# Side-chain preferences at a nanobody interface with a Terrabacteria protein

A tryptophan, set in a loop among acidic residues, is the most distinctive feature of the site examined here. It belongs to the target, a group-specific protein from the Terrabacteria group.

Target sequence: MVEVCILDWKLTIDKEKTNALYMTHLQAGDPLAYQNFILANEKLDEELLHFSKSLGLNLQQPTLLNAFPVDGQQIMYSGYYTVCGEIVEGEMDAWDVIIGEHCFSLVEEESILALTEPHFHIGFEVVLQWLLPQSLELMKK

Starting nanobody (VHH): QLQLVESGGGLVQAGGSMRLSCAASRNIRSSLVGWHRQAPGKQRELVAKILGDSTDYADSVKGRFTISRDNTKNTVYLQMNSLKVEDTAVYYCAAESFLLDKTYWGQGTQVTVSS

This is the structural model for those sequences.
Amino acid sequence: MVEVCILDWKLTIDKEKTNALYMTHLQAGDPLAYQNFILANEKLDEELLHFSKSLGLNLQQPTLLNAFPVDGQQIMYSGYYTVCGEIVEGEMDAWDVIIGEHCFSLVEEESILALTEPHFHIGFEVVLQWLLPQSLELMKK
Amino acid sequence: QLQLVESGGGLVQAGGSMRLSCAASRNIRSSLVGWHRQAPGKQRELVAKILGDSTDYADSVKGRFTISRDNTKNTVYLQMNSLKVEDTAVYYCAAESFLLDKTYWGQGTQVTVSS
């Protein structure tokens, strides 16, 4: 367990257990939306990479990924990452950690993972480009 | 809790212009933000919305109204030009959180267009 400070967040993190979540996690949901998410996030800036490493996250494997077409060229993603550890200090639902195009927040979500260890969720929202050759309009609900 | 405060409303002559502001208590850069209006005796209707760089407008205001965002001020604007008497309404700002499946509303600002 290590202490991590991000803005007003004080967290205790088990990086090894957190990273292990992403070794066995299968990404559910729309395959095209996920494929685009991976492609659009292929080029991480230094700050976003540092953020992910400090938490033990794989940013390409969120615990939950929702996708919302914005127009024919952009798609909005939201969801959360699961971190093994505890929140020592930090405001829930503040959405004030901004790194590149990503907005992050501590969020109160029920985990879809069957975890017995202490854990919490970091929510994210990001508008990304639609980079796949398939039409984004084919993804309408 | 996200709070939204509308401002900029008031009395304006037909053909005039007015700019509404919606100030947010926190970052809304990835939120779907919309302006709605409700005239007396009518249902609230969407006027304009913005998400990322994408904007959309009701047919009744297309070409006259412009929605925009200043992320450094956590503020969304509605520029209203060529105002008509039928634009008279209380204008509301709304922001949606997709993760929380929740909509946040402001208190509204009155716009009155006189002939």

All structures and binding outcomes are computed, and none has been tested by experiment. Residues are numbered sequentially along each chain, without an antibody numbering scheme. Each substitution is made in the best nanobody so far, called the template.

## 1. S54D

S54D replaces a CDR2 serine whose contacts are unknown, since the starting nanobody cannot be placed reliably on the target. Relative to the template, it weakens the predicted association. The variant's position is also uncertain, so no contact explains the loss.

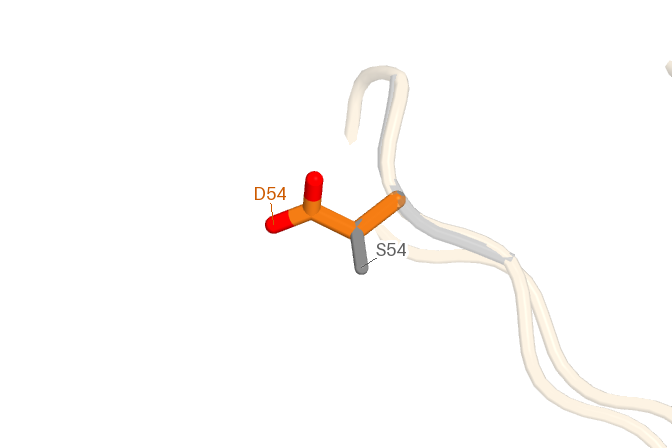
S54D, with the old binder laid onto the new pose and no target residue near enough to draw; close-ups show the old side chain in gray, the new in orange and target residues in blue. Here and below, any dashes link polar atoms that lie close in one sampled model; the description keeps to bonds found in a majority of the models.

## 2. S30Y

S30Y puts an aromatic ring in place of Ser30 in CDR1, whose partners are likewise undefined. The variant is predicted to bind about as well as the template. Its placement remains unresolved, and the serine is kept.

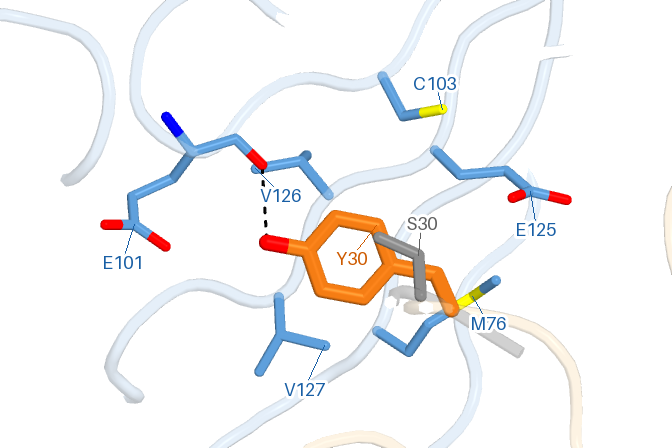
S30Y, with target residues including Met76, Cys103 and Glu125.

## 3. L51Y

L51Y exchanges Leu51 in CDR2, which has no assignable contacts, for a larger, more polar residue. Predicted affinity goes down. Without a dependable model of the complex, the cause stays open.

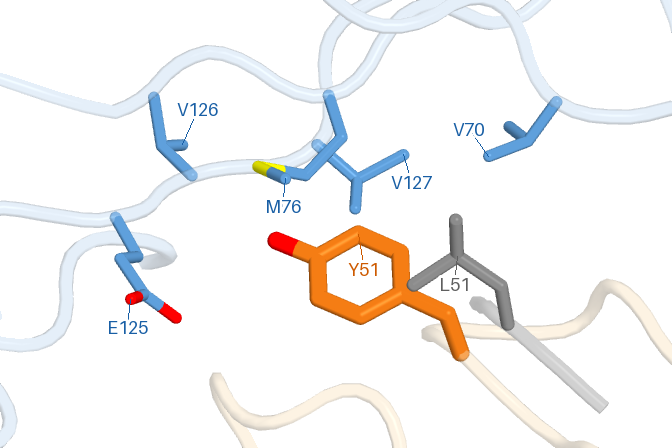
L51Y, with target residues including Val70, Met76 and Val127.

## 4. L51K

L51K gives the same position a flexible, positively charged side chain. The modelled binder underperforms the template and again lacks a settled orientation. Both replacements add polarity, which tentatively suggests a preference for a purely hydrophobic residue.

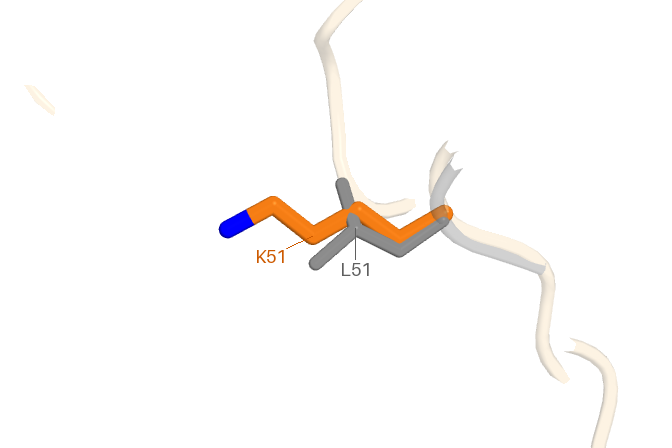
L51K, with the old binder laid onto the new pose and no target residue within drawing range.

## 5. D53T

D53T replaces Asp53 in CDR2, also without known partners, with neutral threonine. The complex shows improved predicted binding, and this variant becomes the template. The nanobody can now be placed, with Thr53 hydrogen-bonded to target Gln74. The gain may come from this bond, from removing a negative charge near an acidic surface, or from both.

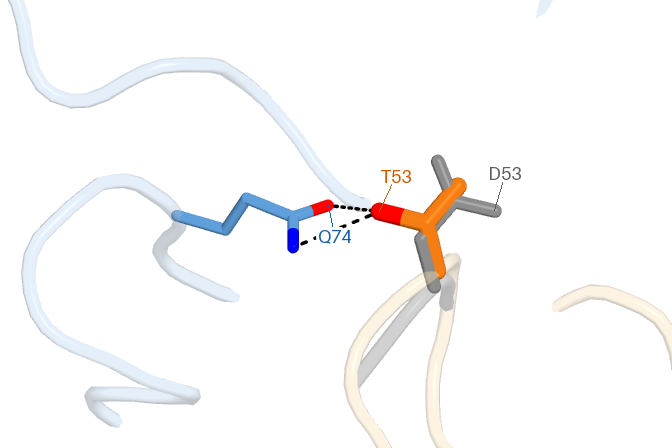
D53T beside target Gln74.

## 6. R29M

R29M removes the charge of Arg29 in CDR1, which rests against target Ile98 and Cys103. With methionine in place, the target is predicted to be engaged less well than by the template. The binding mode becomes uncertain, suggesting that arginine's polar, charged tip contributes something that hydrophobic packing cannot replace.

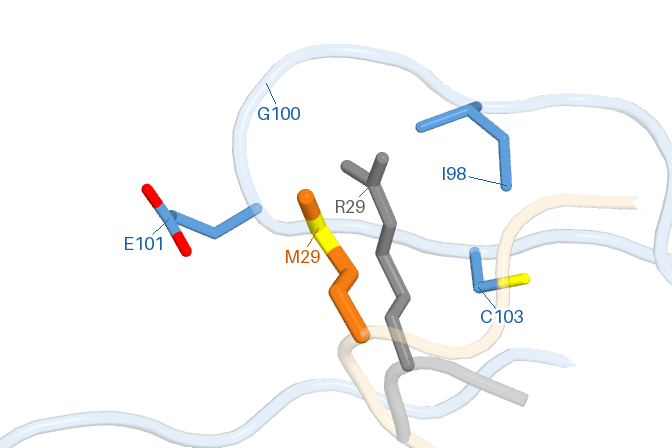
R29M, with target Ile98, Gly100, Glu101 and Cys103.

## 7. S30I

S30I introduces a branched hydrocarbon at Ser30, which in this template lies against target Glu125. The substitution greatly weakens the computed association, and no reliable arrangement remains. Isoleucine plausibly crowds the glutamate while offering its carboxylate no polar partner.

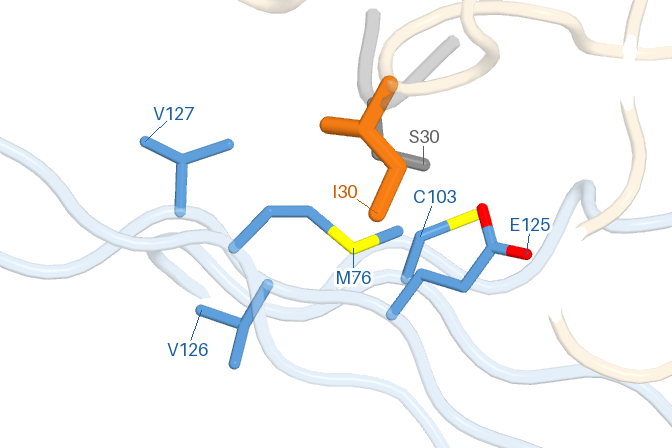
S30I, with target residues including Cys103, Glu125 and Val126.

## 8. L100Y

L100Y alters Leu100 in CDR3, which only grazes target Asp93 and Glu109. The variant is predicted to bind better and is carried forward. Tyr100 hydrogen-bonds to target Asp93 and lies against both it and Val107, although binder Arg29 loses contact with target Cys103. A ring tipped with a hydroxyl probably suits this partly acidic, partly hydrophobic patch better than leucine does.

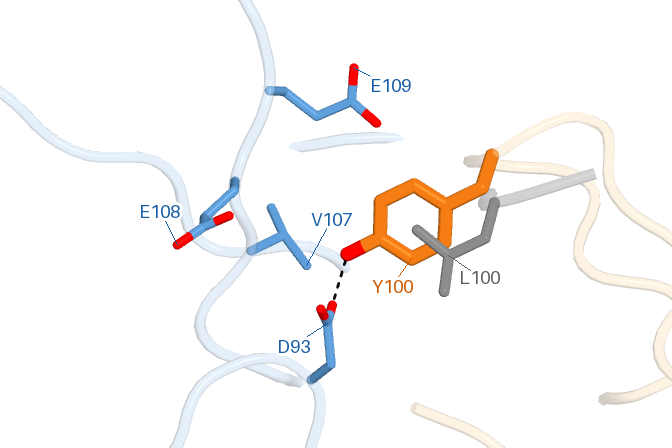
L100Y, with target Asp93, Val107, Glu108 and Glu109.

## 9. S30R

S30R places a long, positive side chain where Ser30 meets target Glu125. Predicted affinity falls sharply, and the nanobody loses its defined position. A nearby opposite charge is evidently insufficient, perhaps because arginine does not fit the space available in this binding mode.

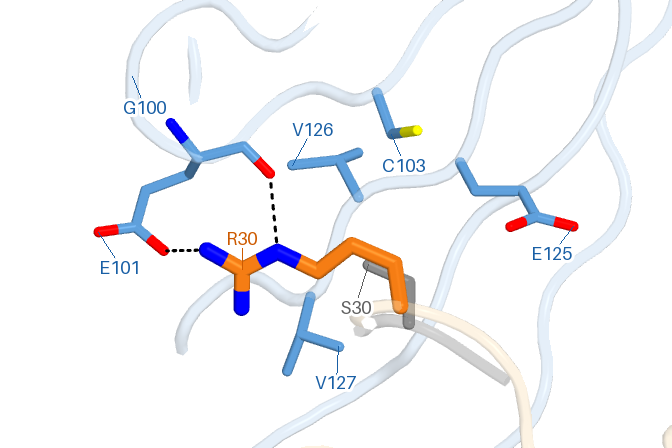
S30R, with target residues including Glu101, Cys103 and Glu125.

## 10. S30M

S30M replaces the same serine, beside target Glu125, with an unbranched, uncharged chain. In the prediction, this binder underperforms the template. Met30 retains the contact and also reaches target Cys103 and Val126, so wider contact need not mean a better interface. A small polar residue seems preferred in this binding mode; tyrosine's neutral result comes from a template with no defined placement.

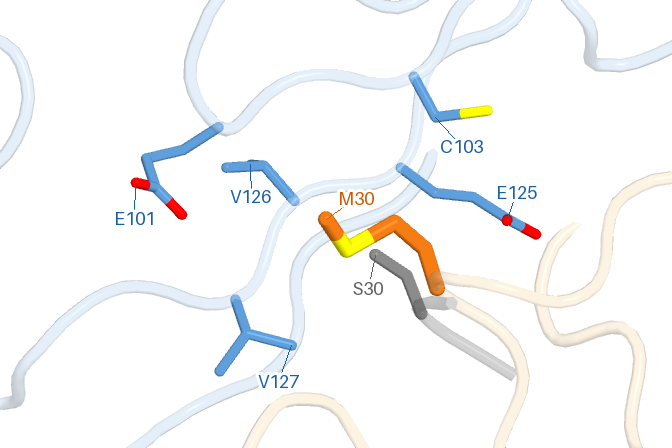
S30M, with target residues including Cys103, Glu125 and Val126.

## 11. G52R

G52R adds a long side chain at Gly52 in CDR2, which is in marginal contact with target Val127. The modelled complex shows impaired binding. Arg52 settles against that valine, but binder Thr53 loses its hydrogen bond to target Gln74, and binder Ser54 parts from target Asp71. The added bulk appears to displace the loop.

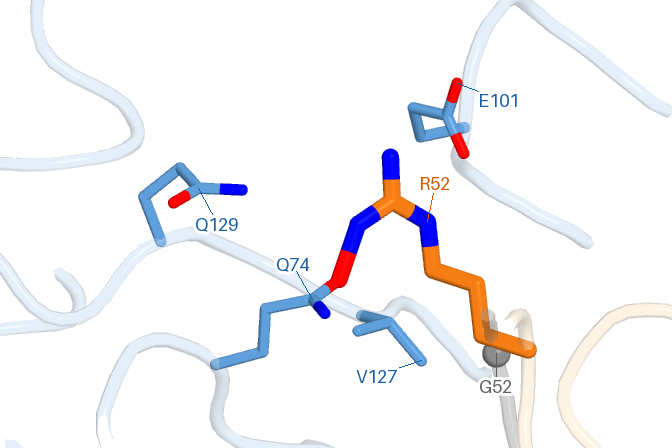
G52R, with target Gln74, Glu101, Val127 and Gln129.

## 12. R26D

R26D reverses the charge of Arg26 in CDR1, which hydrogen-bonds to the backbone of target Asp93 and lies along Ala94 and Trp95. With aspartate in place, predicted engagement is far poorer than with the template, and the geometry becomes unreliable. Aspartate cannot donate that hydrogen bond and is probably repelled by the acidic loop.

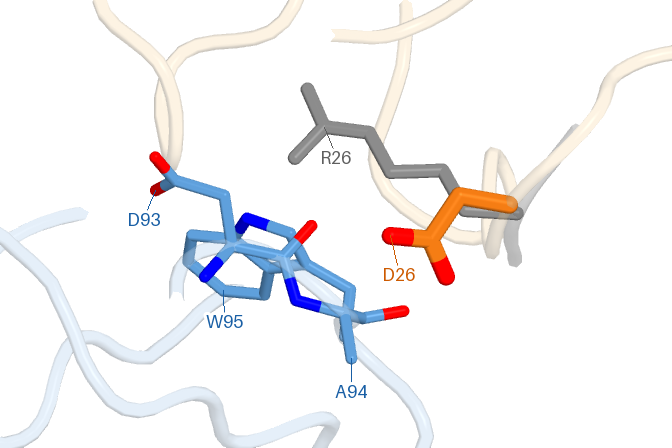
R26D, with the variant laid onto the earlier design's pose beside target Asp93, Ala94 and Trp95.

## 13. G52D

G52D introduces a carboxylate where Gly52 skims target Val127. Relative to the template, it greatly weakens the predicted association, leaving no trustworthy placement. Since both charges are unfavorable here, the loop may need glycine's small size or backbone freedom, with a negative charge adding a further penalty.

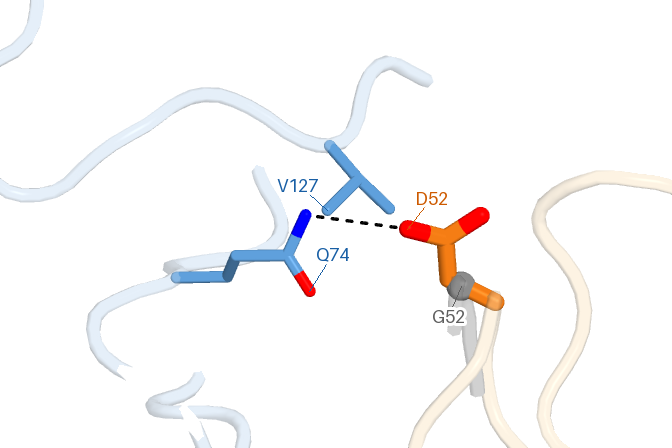
G52D, with target Gln74 and Val127.

## 14. L99Q

L99Q substitutes a polar amide for Leu99 in CDR3, which nestles among target Gly79, Trp95, Val107 and Glu109. The variant is expected to bind far worse, and its contacts cannot be assigned. The likely reason is that glutamine sheds water on entering this largely nonpolar recess and gains little in return.

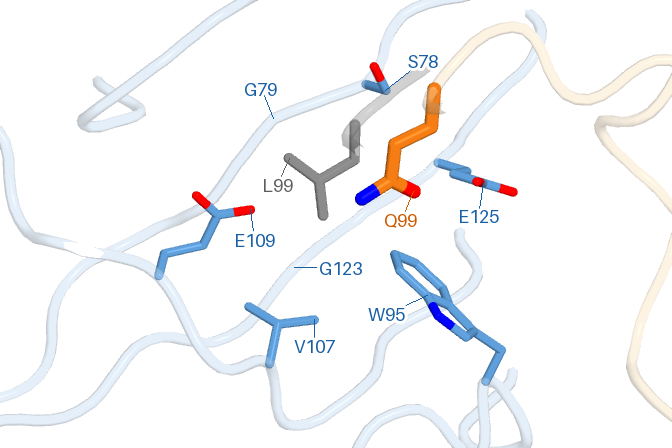
L99Q, with target residues including Gly79, Trp95 and Val107.

## 15. L99F

L99F replaces that leucine, in the same recess, with an aromatic residue. Computed affinity goes up, and the variant becomes the template. Phe99 keeps leucine's partners, extends to target Gly123 and Glu125, and forms a backbone hydrogen bond with the latter. Elsewhere, binder Leu51 meets target Val127, while binder Ser54 and Tyr100 gain hydrogen bonds to target Asp71 and Trp95, respectively. Filling the recess more completely may seat the whole nanobody better.

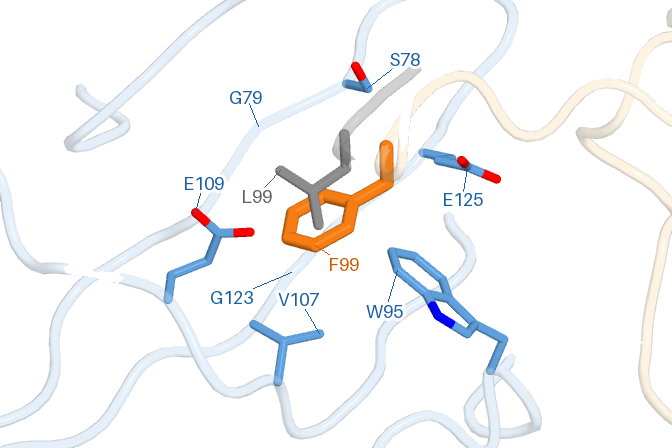
L99F, with target residues including Trp95, Val107, Gly123 and Glu125.

## 16. S97R

S97R lengthens and charges the side chain of Ser97 in CDR3, which scarcely reaches target Glu125. The binder is predicted to outperform the template, and the substitution is kept. Arg97 lies against target Trp95 and Glu125 and forms a salt bridge with the glutamate.

Binder Arg26 meanwhile leaves target Trp95 and makes salt bridges with Glu91 and Asp96, and the backbone of binder Asn27 hydrogen-bonds to that aspartate. These polar pairings presumably outweigh the packing that binder Phe99 loses against target Glu109 and Glu125.

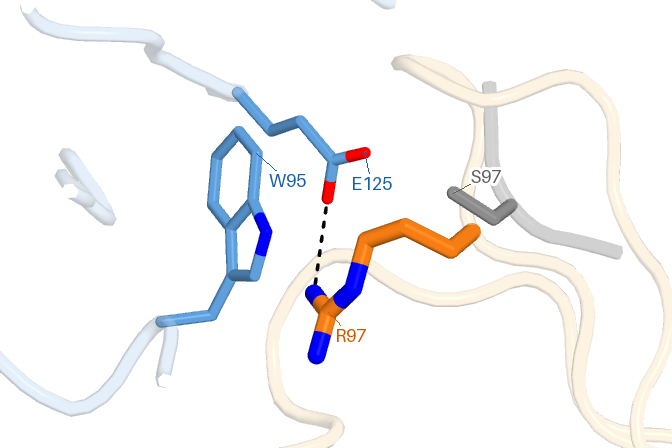
S97R, with target Trp95 and Glu125.

## What the predictions favor

The best design combines D53T+S97R+L99F+L100Y. It is predicted to bind far better than the starting nanobody, and its interface is modelled with confidence.

Final sequence: QLQLVESGGGLVQAGGSMRLSCAASRNIRSSLVGWHRQAPGKQRELVAKILGTSTDYADSVKGRFTISRDNTKNTVYLQMNSLKVEDTAVYYCAAERFFYDKTYWGQGTQVTVSS

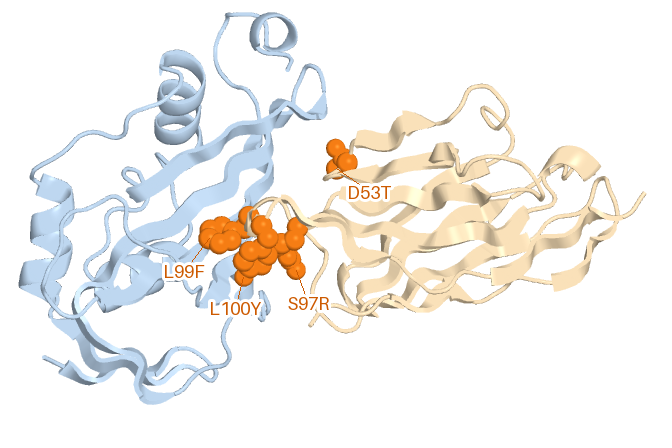
The final complex, with the target in pale blue, the binder in pale orange and the side chains of D53T+S97R+L99F+L100Y as orange spheres.

The predictions favor an aromatic center in CDR3. Position 99 needs a hydrophobic side chain beside target Trp95 and Val107, with phenylalanine preferred to leucine. Position 100 suits tyrosine, which hydrogen-bonds to target Asp93 and Trp95. Binder Phe98 covers target Phe68 and Met76, although no substitution tests its importance.

Around this center, arginines at binder positions 26 and 97 pair with target carboxylates, and binder Arg29 reaches the backbone of target Gly100. In CDR2, the models favor Leu51 against target Val70 and Val127, glycine at position 52, and the neutral hydroxyl residues Thr53 and Ser54 facing target Gln74 and Asp71.

The choices to avoid are aspartate at binder positions 26 and 52 to 54, a polar residue at 99, tyrosine or lysine at 51, methionine at 29, and added bulk at 30 or 52. Although the site is acidic, arginine lowers predicted binding at both 30 and 52, so added positive charge appears useful only where it can reach a partner without disturbing its neighbors.